Biochemist: The target is the probable cyclic pyranopterin monophosphate synthase (MoaC) of Pyrobaculum aerophilum: MIVDISKKPDVFRYARASANADVKKCNTAVAAKAATVASRYLPFLHPLPLSATAWCKDGKFYVEGIAHWQTGVEMDVLFGVLVGLLGSGAVKIENLRVEIKQKQTTPPIIENVNTSEAPITREGDLVASAYGRMKVVNLDIVKNPVEKGHPIYAAQTAAALNAKRLCELLGGPCPSVQHFKIEIITSDSVEVRTFIKARDITPAPEALFSAGVALLTIWDMIKKYEKDENGQYPYTYISELHLD

The starting nanobody, numbered sequentially, is: EVQLVESGGGLVQPGGSLTLSCAASGFTFSSYWLAWYRQAPGKKRELVAGISSGGDTLYMDSVKGRFTISRDNAKNSVYLQMNSLRAEDTAVYYCAADYGDSYIDYWGQGTLVTVSS

Structural biologist: Every structure, gain, loss and tie here is a computational estimate, not a measurement.

Biochemist: Evaluate the binder edits D98E and D101E: better, worse or equivalent?

Structural biologist: Equivalent, and predicted to be just as poor. Both lengthen acidic side chains in CDR3, but neither this candidate nor the start docks convincingly. The start remains the running best.

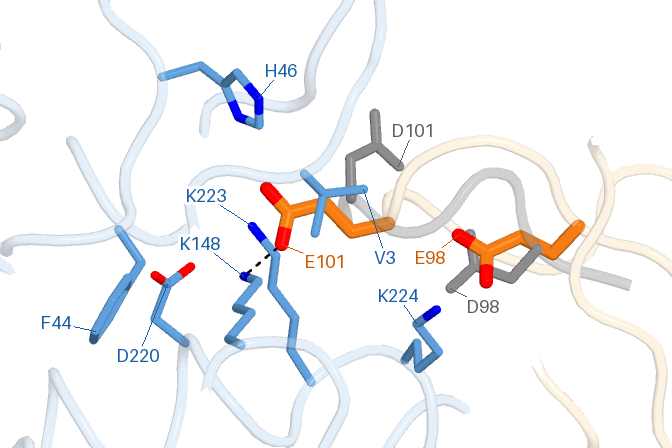
D98E and D101E near target Lys148 and Lys224, with old side chains gray, new ones orange and target residues blue. These views use one predicted model apiece and draw its polar contacts as dashes; the text counts only contacts that most of the models share.

Biochemist: How would you describe the impact of A97K, D98E and I104L?

Structural biologist: Negligible, the prediction says. These CDR3 edits still give no reliable placement to interpret, so none is kept.

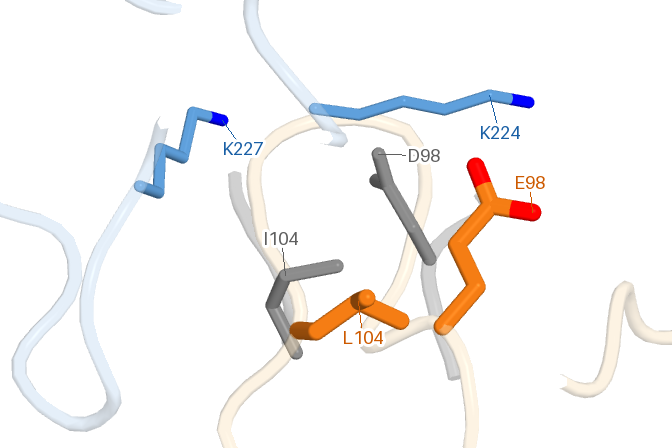
D98E and I104L near target Lys224 and Lys227.

Biochemist: What is the expected outcome of D98E alone?

Structural biologist: Likely much improved, and it becomes the running best. The binder now docks, with Glu98 forming a salt bridge to target Lys224. The extra methylene may supply the reach, a benefit the accompanying edits apparently cancel in the earlier candidates.

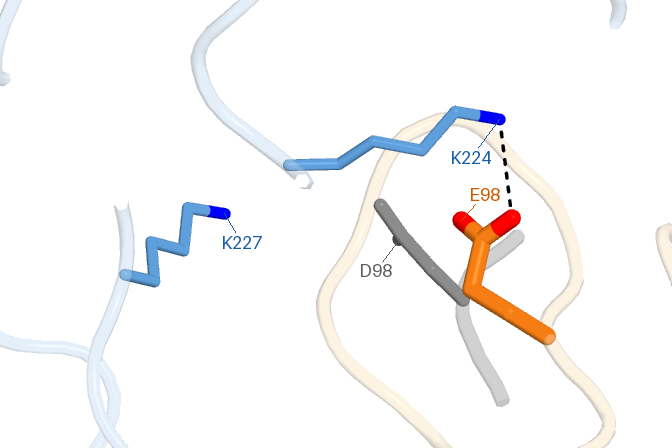
D98E near target Lys224 and Lys227.

Biochemist: Are D56K, L58V and D61K good or bad news for binding?

Structural biologist: Bad news, as modelled, so they are dropped. In the running best, CDR2 Asp56 has no stable contact, Leu58 rests against target Ile141 and Tyr225, and framework Asp61 pairs with target Lys143. The candidate's placement is uncertain, and no single edit can be blamed.

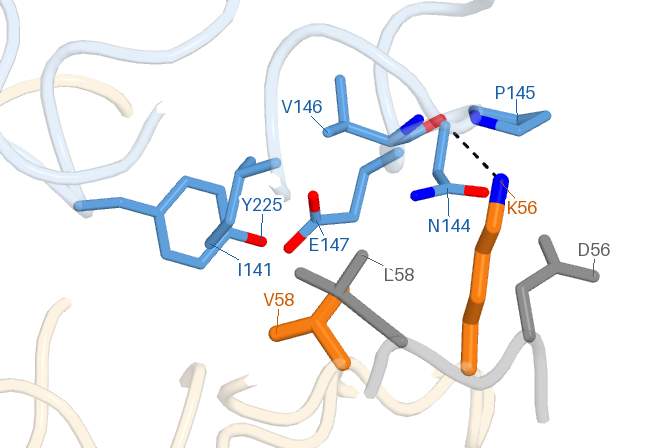
L58V and D56K near target Ile141, Glu147 and Tyr225.

Biochemist: How does a candidate with Y99H, S102E and Y103H bind?

Structural biologist: Far more weakly than the running best, by prediction, with no dependable pose. Binder Tyr99 otherwise lies against target Lys7 and Lys8, and binder Tyr103 against target residues 227 to 229, while binder Ser102 makes little contact. Smaller histidines may cover those surfaces poorly.

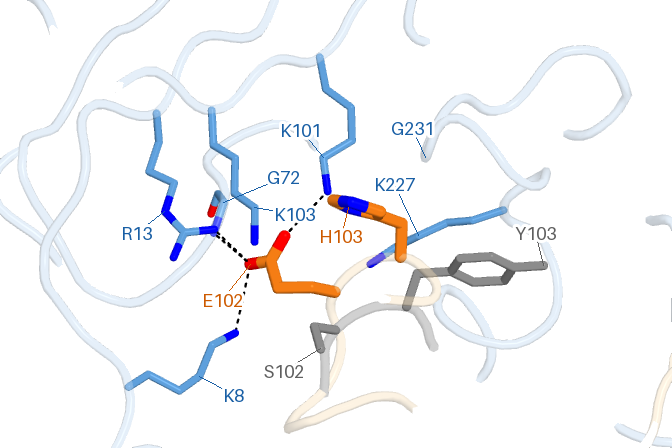
S102E and Y103H near target Lys8, Arg13 and Lys227.

Biochemist: Predict the effect of S52T and S102D on complex formation.

Structural biologist: It is predicted to be favoured, and both edits carry forward. Where the serines only graze the surface, Thr52 now meets target Glu147, and Asp102 forms salt bridges with target Lys8 and Arg13. An acid plausibly suits this basic patch.

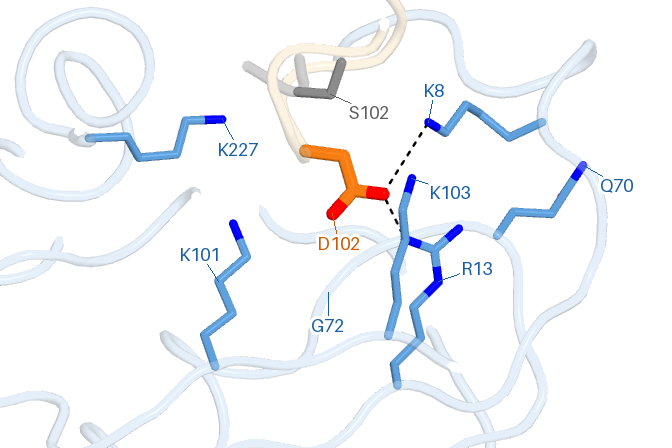
S102D near target Lys8, Arg13 and Lys101.

Biochemist: Is D101E on its own better, worse or equivalent?

Structural biologist: A worse binder, as computed, so it is not kept. Binder Asp101 bridges target Lys148 and Lys224. Glutamate retains only the first bridge, and binder Glu98 also loses its bridge to that same Lys224, suggesting that the added length shifts the loop.

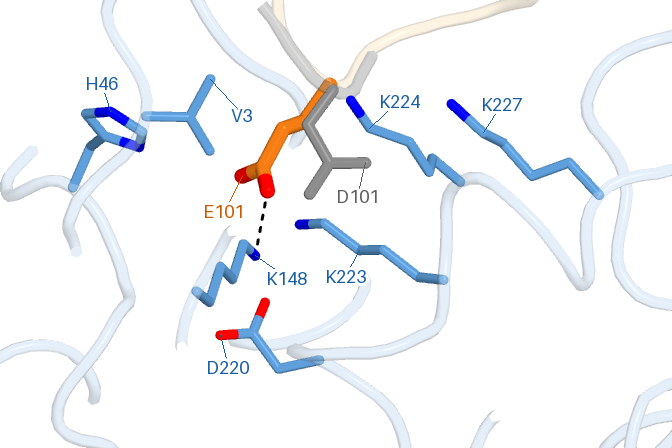
D101E near target Lys148, Lys223 and Lys224.

Biochemist: What impact do T52S, L58Y and D102S have?

Structural biologist: Strongly negative, most likely, and the candidate no longer docks reliably. Serine cannot replace binder Asp102's salt bridges, and Tyr58 might crowd target Ile141 and Tyr225, but the effects cannot be separated.

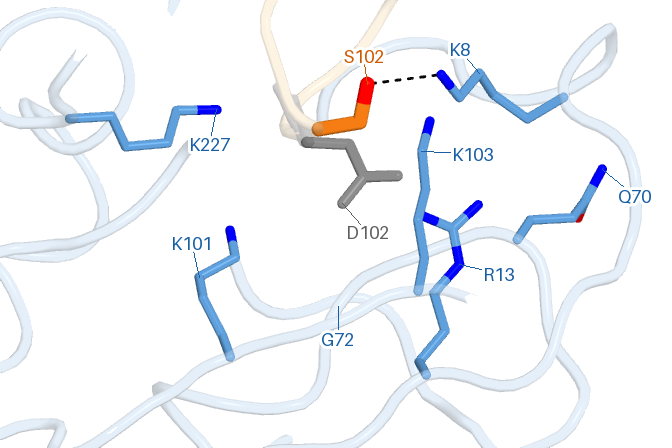
D102S near target Lys8 and Arg13.

Biochemist: Report the expected outcome of G50Y, L58V and D101E.

Structural biologist: Likely much impaired relative to the running best. A large ring replaces binder Gly50, which has no lasting contact, while two contacting side chains change size. Without a trustworthy pose, the cause stays open.

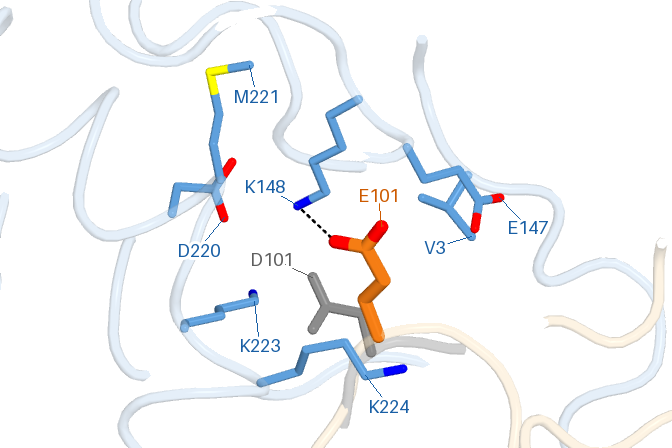
D101E near target Lys148, Asp220 and Lys224.

Biochemist: Is the news good or bad for W33D, G50Y and L58V?

Structural biologist: Very good, by prediction, giving a new running best. CDR1 Trp33 gives up its packing against target Lys224 and Tyr225, and CDR2 Tyr50 takes over. Binder Asp33 replaces Glu98 as that lysine's salt-bridge partner, while Val58 still touches target Ile141 and Tyr225. Removing the tryptophan may make room for the tyrosine, though the previous candidate also differs at position 101.

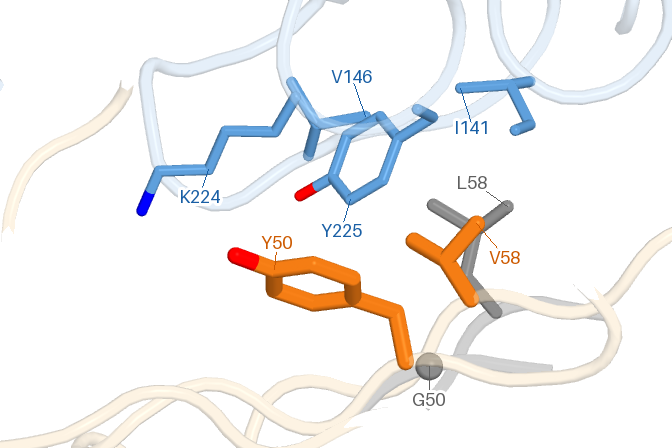
L58V and G50Y near target Ile141, Lys224 and Tyr225.

Biochemist: How does binding compare after T52S, D56S and D102S?

Structural biologist: It is modelled as far weaker. Binder Ser52 hydrogen-bonds to target Glu147, and position 56 has little contact to lose. Binder Ser102 keeps a backbone hydrogen bond but forfeits the bridges to target Lys8 and Arg13, probably the main cost.

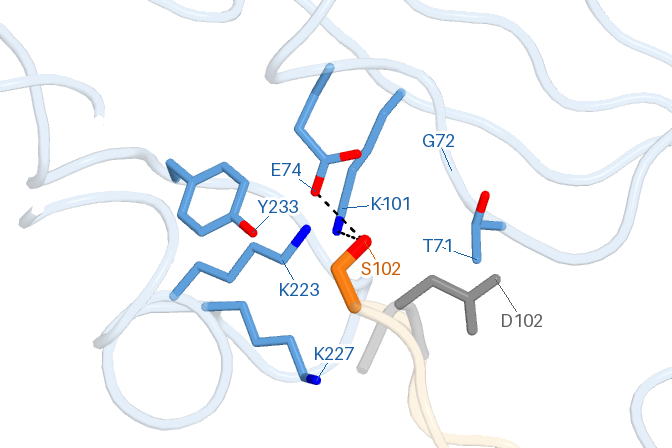
D102S near target Lys101 and Lys227.

Biochemist: What do T52S, D56S and Y103W do to complex formation?

Structural biologist: They are predicted to leave it about the same, so the running best stands. Binder Trp103 lies along target Lys101, Gln102 and Lys103, as the tyrosine does. Since the other two edits are shared with the previous candidate, this further implicates D102S there.

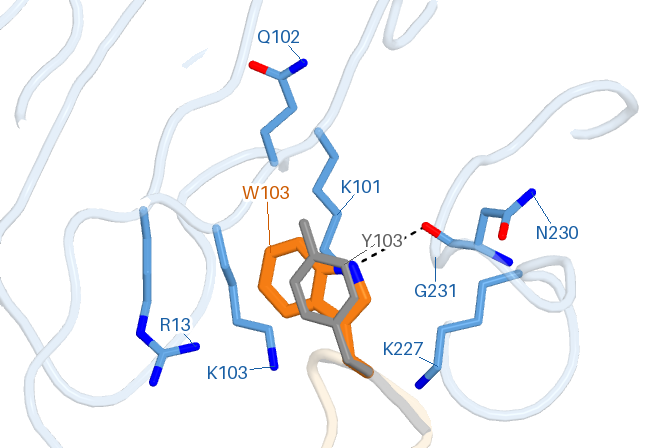
Y103W near target Lys101, Gln102 and Lys103.

Biochemist: Evaluate D33A with Y50W: better, worse or equivalent?

Structural biologist: A far worse binder, as computed. Trp50 still covers target Lys224 and Tyr225, but Ala33 cannot pair with the lysine, and binder Tyr99 loses hold of target Asp4. Either the missing charge or the larger ring could be responsible.

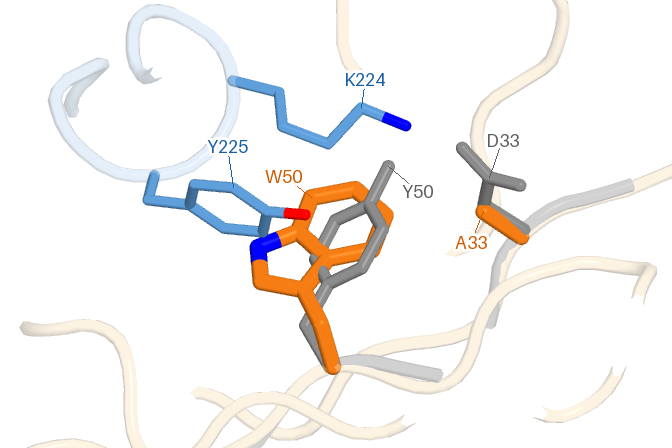
Y50W and D33A near target Lys224 and Tyr225.

Biochemist: How would you describe the impact of T52S, D56R and D61K?

Structural biologist: Positive in the prediction, and all three are kept. Arg56 lies against target Val146 and Glu147, where aspartate hardly reaches, and Ser52 hydrogen-bonds to that glutamate. Lys61 removes an acid from beside target Asp140. Less repulsion from these target acids is a plausible explanation.

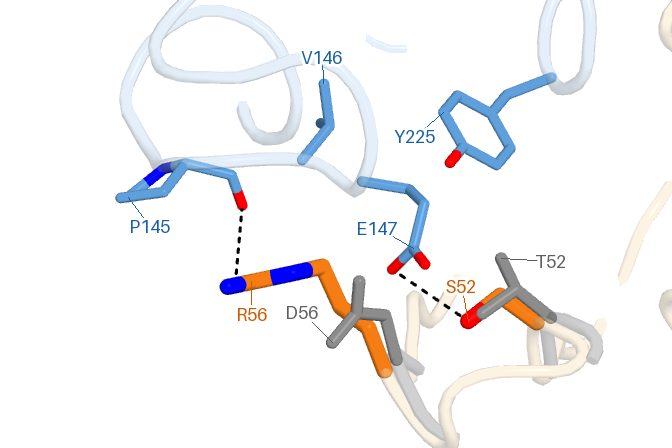
D56R and T52S near target Val146 and Glu147.

Biochemist: What outcome do you expect from D101Q?

Structural biologist: Likely comparable to the running best, which stays. Glutamine trades salt bridges with target Lys148 and Lys223 for a hydrogen bond to the former, while preserving the packing. Charge seems dispensable here.

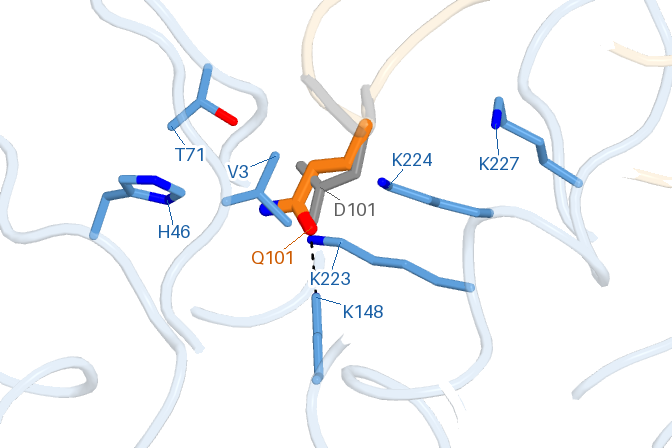
D101Q near target Val3, Lys148 and Lys223.

Biochemist: Is D101E good or bad news in this background?

Structural biologist: Neither, by prediction, and it is not adopted. Glutamate now preserves both of aspartate's bridges, to target Lys148 and Lys223. Its earlier penalty apparently depends on the surrounding binder residues.

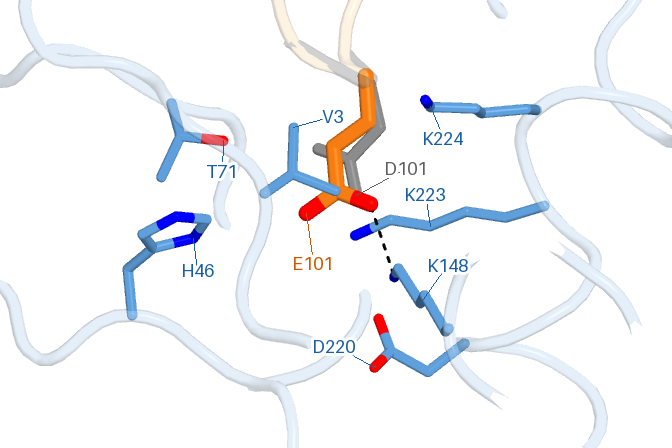
D101E near target Lys148, Asp220 and Lys223.

Biochemist: Describe how the candidate with R56Y and D101E binds.

Structural biologist: Much like the running best, as modelled, so neither edit is kept. Tyr56 covers target Val146 and Glu147 as arginine does, suggesting that this position does not require a positive charge.

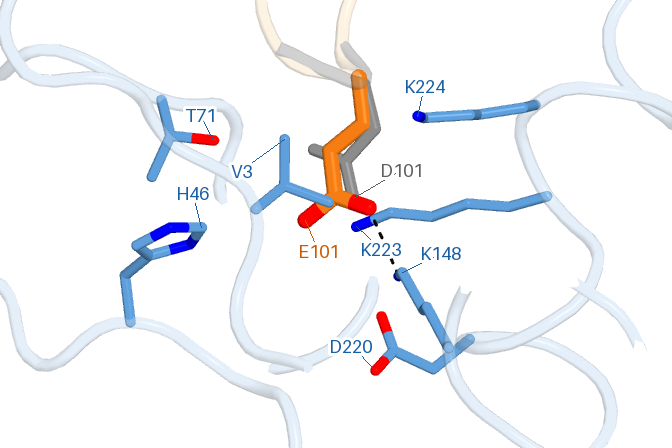
D101E near target Val3, Lys148 and Lys223.

Biochemist: Predict how R56S and Y99W affect complex formation.

Structural biologist: It is predicted to be strongly disfavoured. Ser56 gives up most of arginine's contact. Trp99 still lies against target Lys7 and Lys8 but loses tyrosine's hydrogen bonds to target Asp4 and Ser6, presumably for want of the hydroxyl. Both losses may matter.

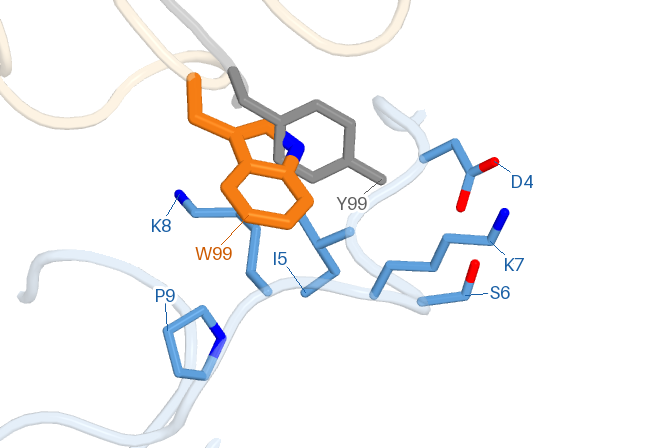
Y99W near target Asp4, Ser6, Lys7 and Lys8.

Biochemist: Is D101E with Y103F better, worse or equivalent?

Structural biologist: A slightly better binder, as computed, and both edits are kept. Glu101 retains aspartate's contacts. Phe103 preserves the ring's packing but drops hydrogen bonds to the backbone of target Lys101 and Gln102. Since D101E alone is neutral here, Y103F may supply the small gain, although the contacts do not explain it.

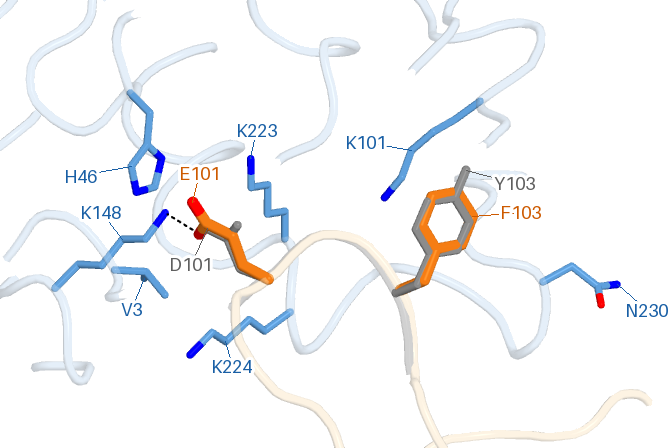
D101E and Y103F near target Lys101, Lys148 and Asn230.

Biochemist: Which candidate is best overall?

Structural biologist: That last one, predicted to be far better than the start, with a confidently modelled interface. It carries W33D, G50Y, D56R, L58V, D61K, D98E, D101E, S102D and Y103F.

Its sequence is: EVQLVESGGGLVQPGGSLTLSCAASGFTFSSYDLAWYRQAPGKKRELVAYISSGGRTVYMKSVKGRFTISRDNAKNSVYLQMNSLRAEDTAVYYCAAEYGEDFIDYWGQGTLVTVSS

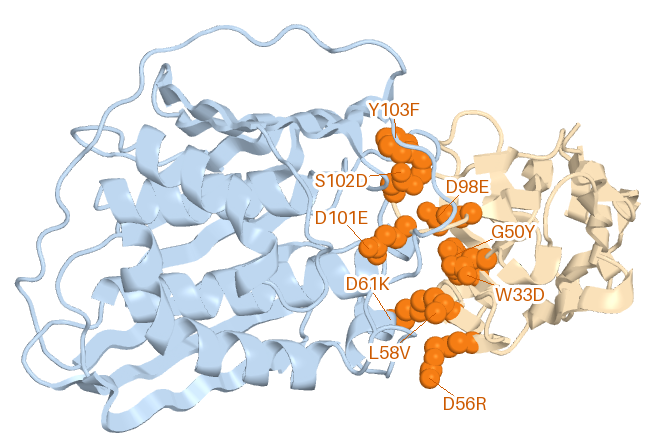
The final complex, with the target pale blue, the binder pale orange and side chains that differ from the start as orange spheres.

Biochemist: What does this target want from a binder?

Structural biologist: The predictions favour acids facing its basic residues: binder Asp102 for target Lys8 and Arg13, Asp33 for target Lys224, and Glu98, which ends up paired with target Lys227. Binder position 101 accepts aspartate, glutamate or glutamine in the later background, though glutamate is costly earlier.

They also favour aromatic packing: binder Tyr50 on target Lys224 and Tyr225, with Val58 alongside, and Tyr99 hydrogen-bonding to the target's N-terminal stretch. Binder position 103 accommodates phenylalanine, tyrosine or tryptophan. Near target Val146 and Glu147, arginine or tyrosine suits binder position 56.

The clearest thing to avoid is losing the acid at binder position 102. Removing Asp33, enlarging Tyr50 or replacing Tyr99 also looks risky, although those warnings rest on combined edits.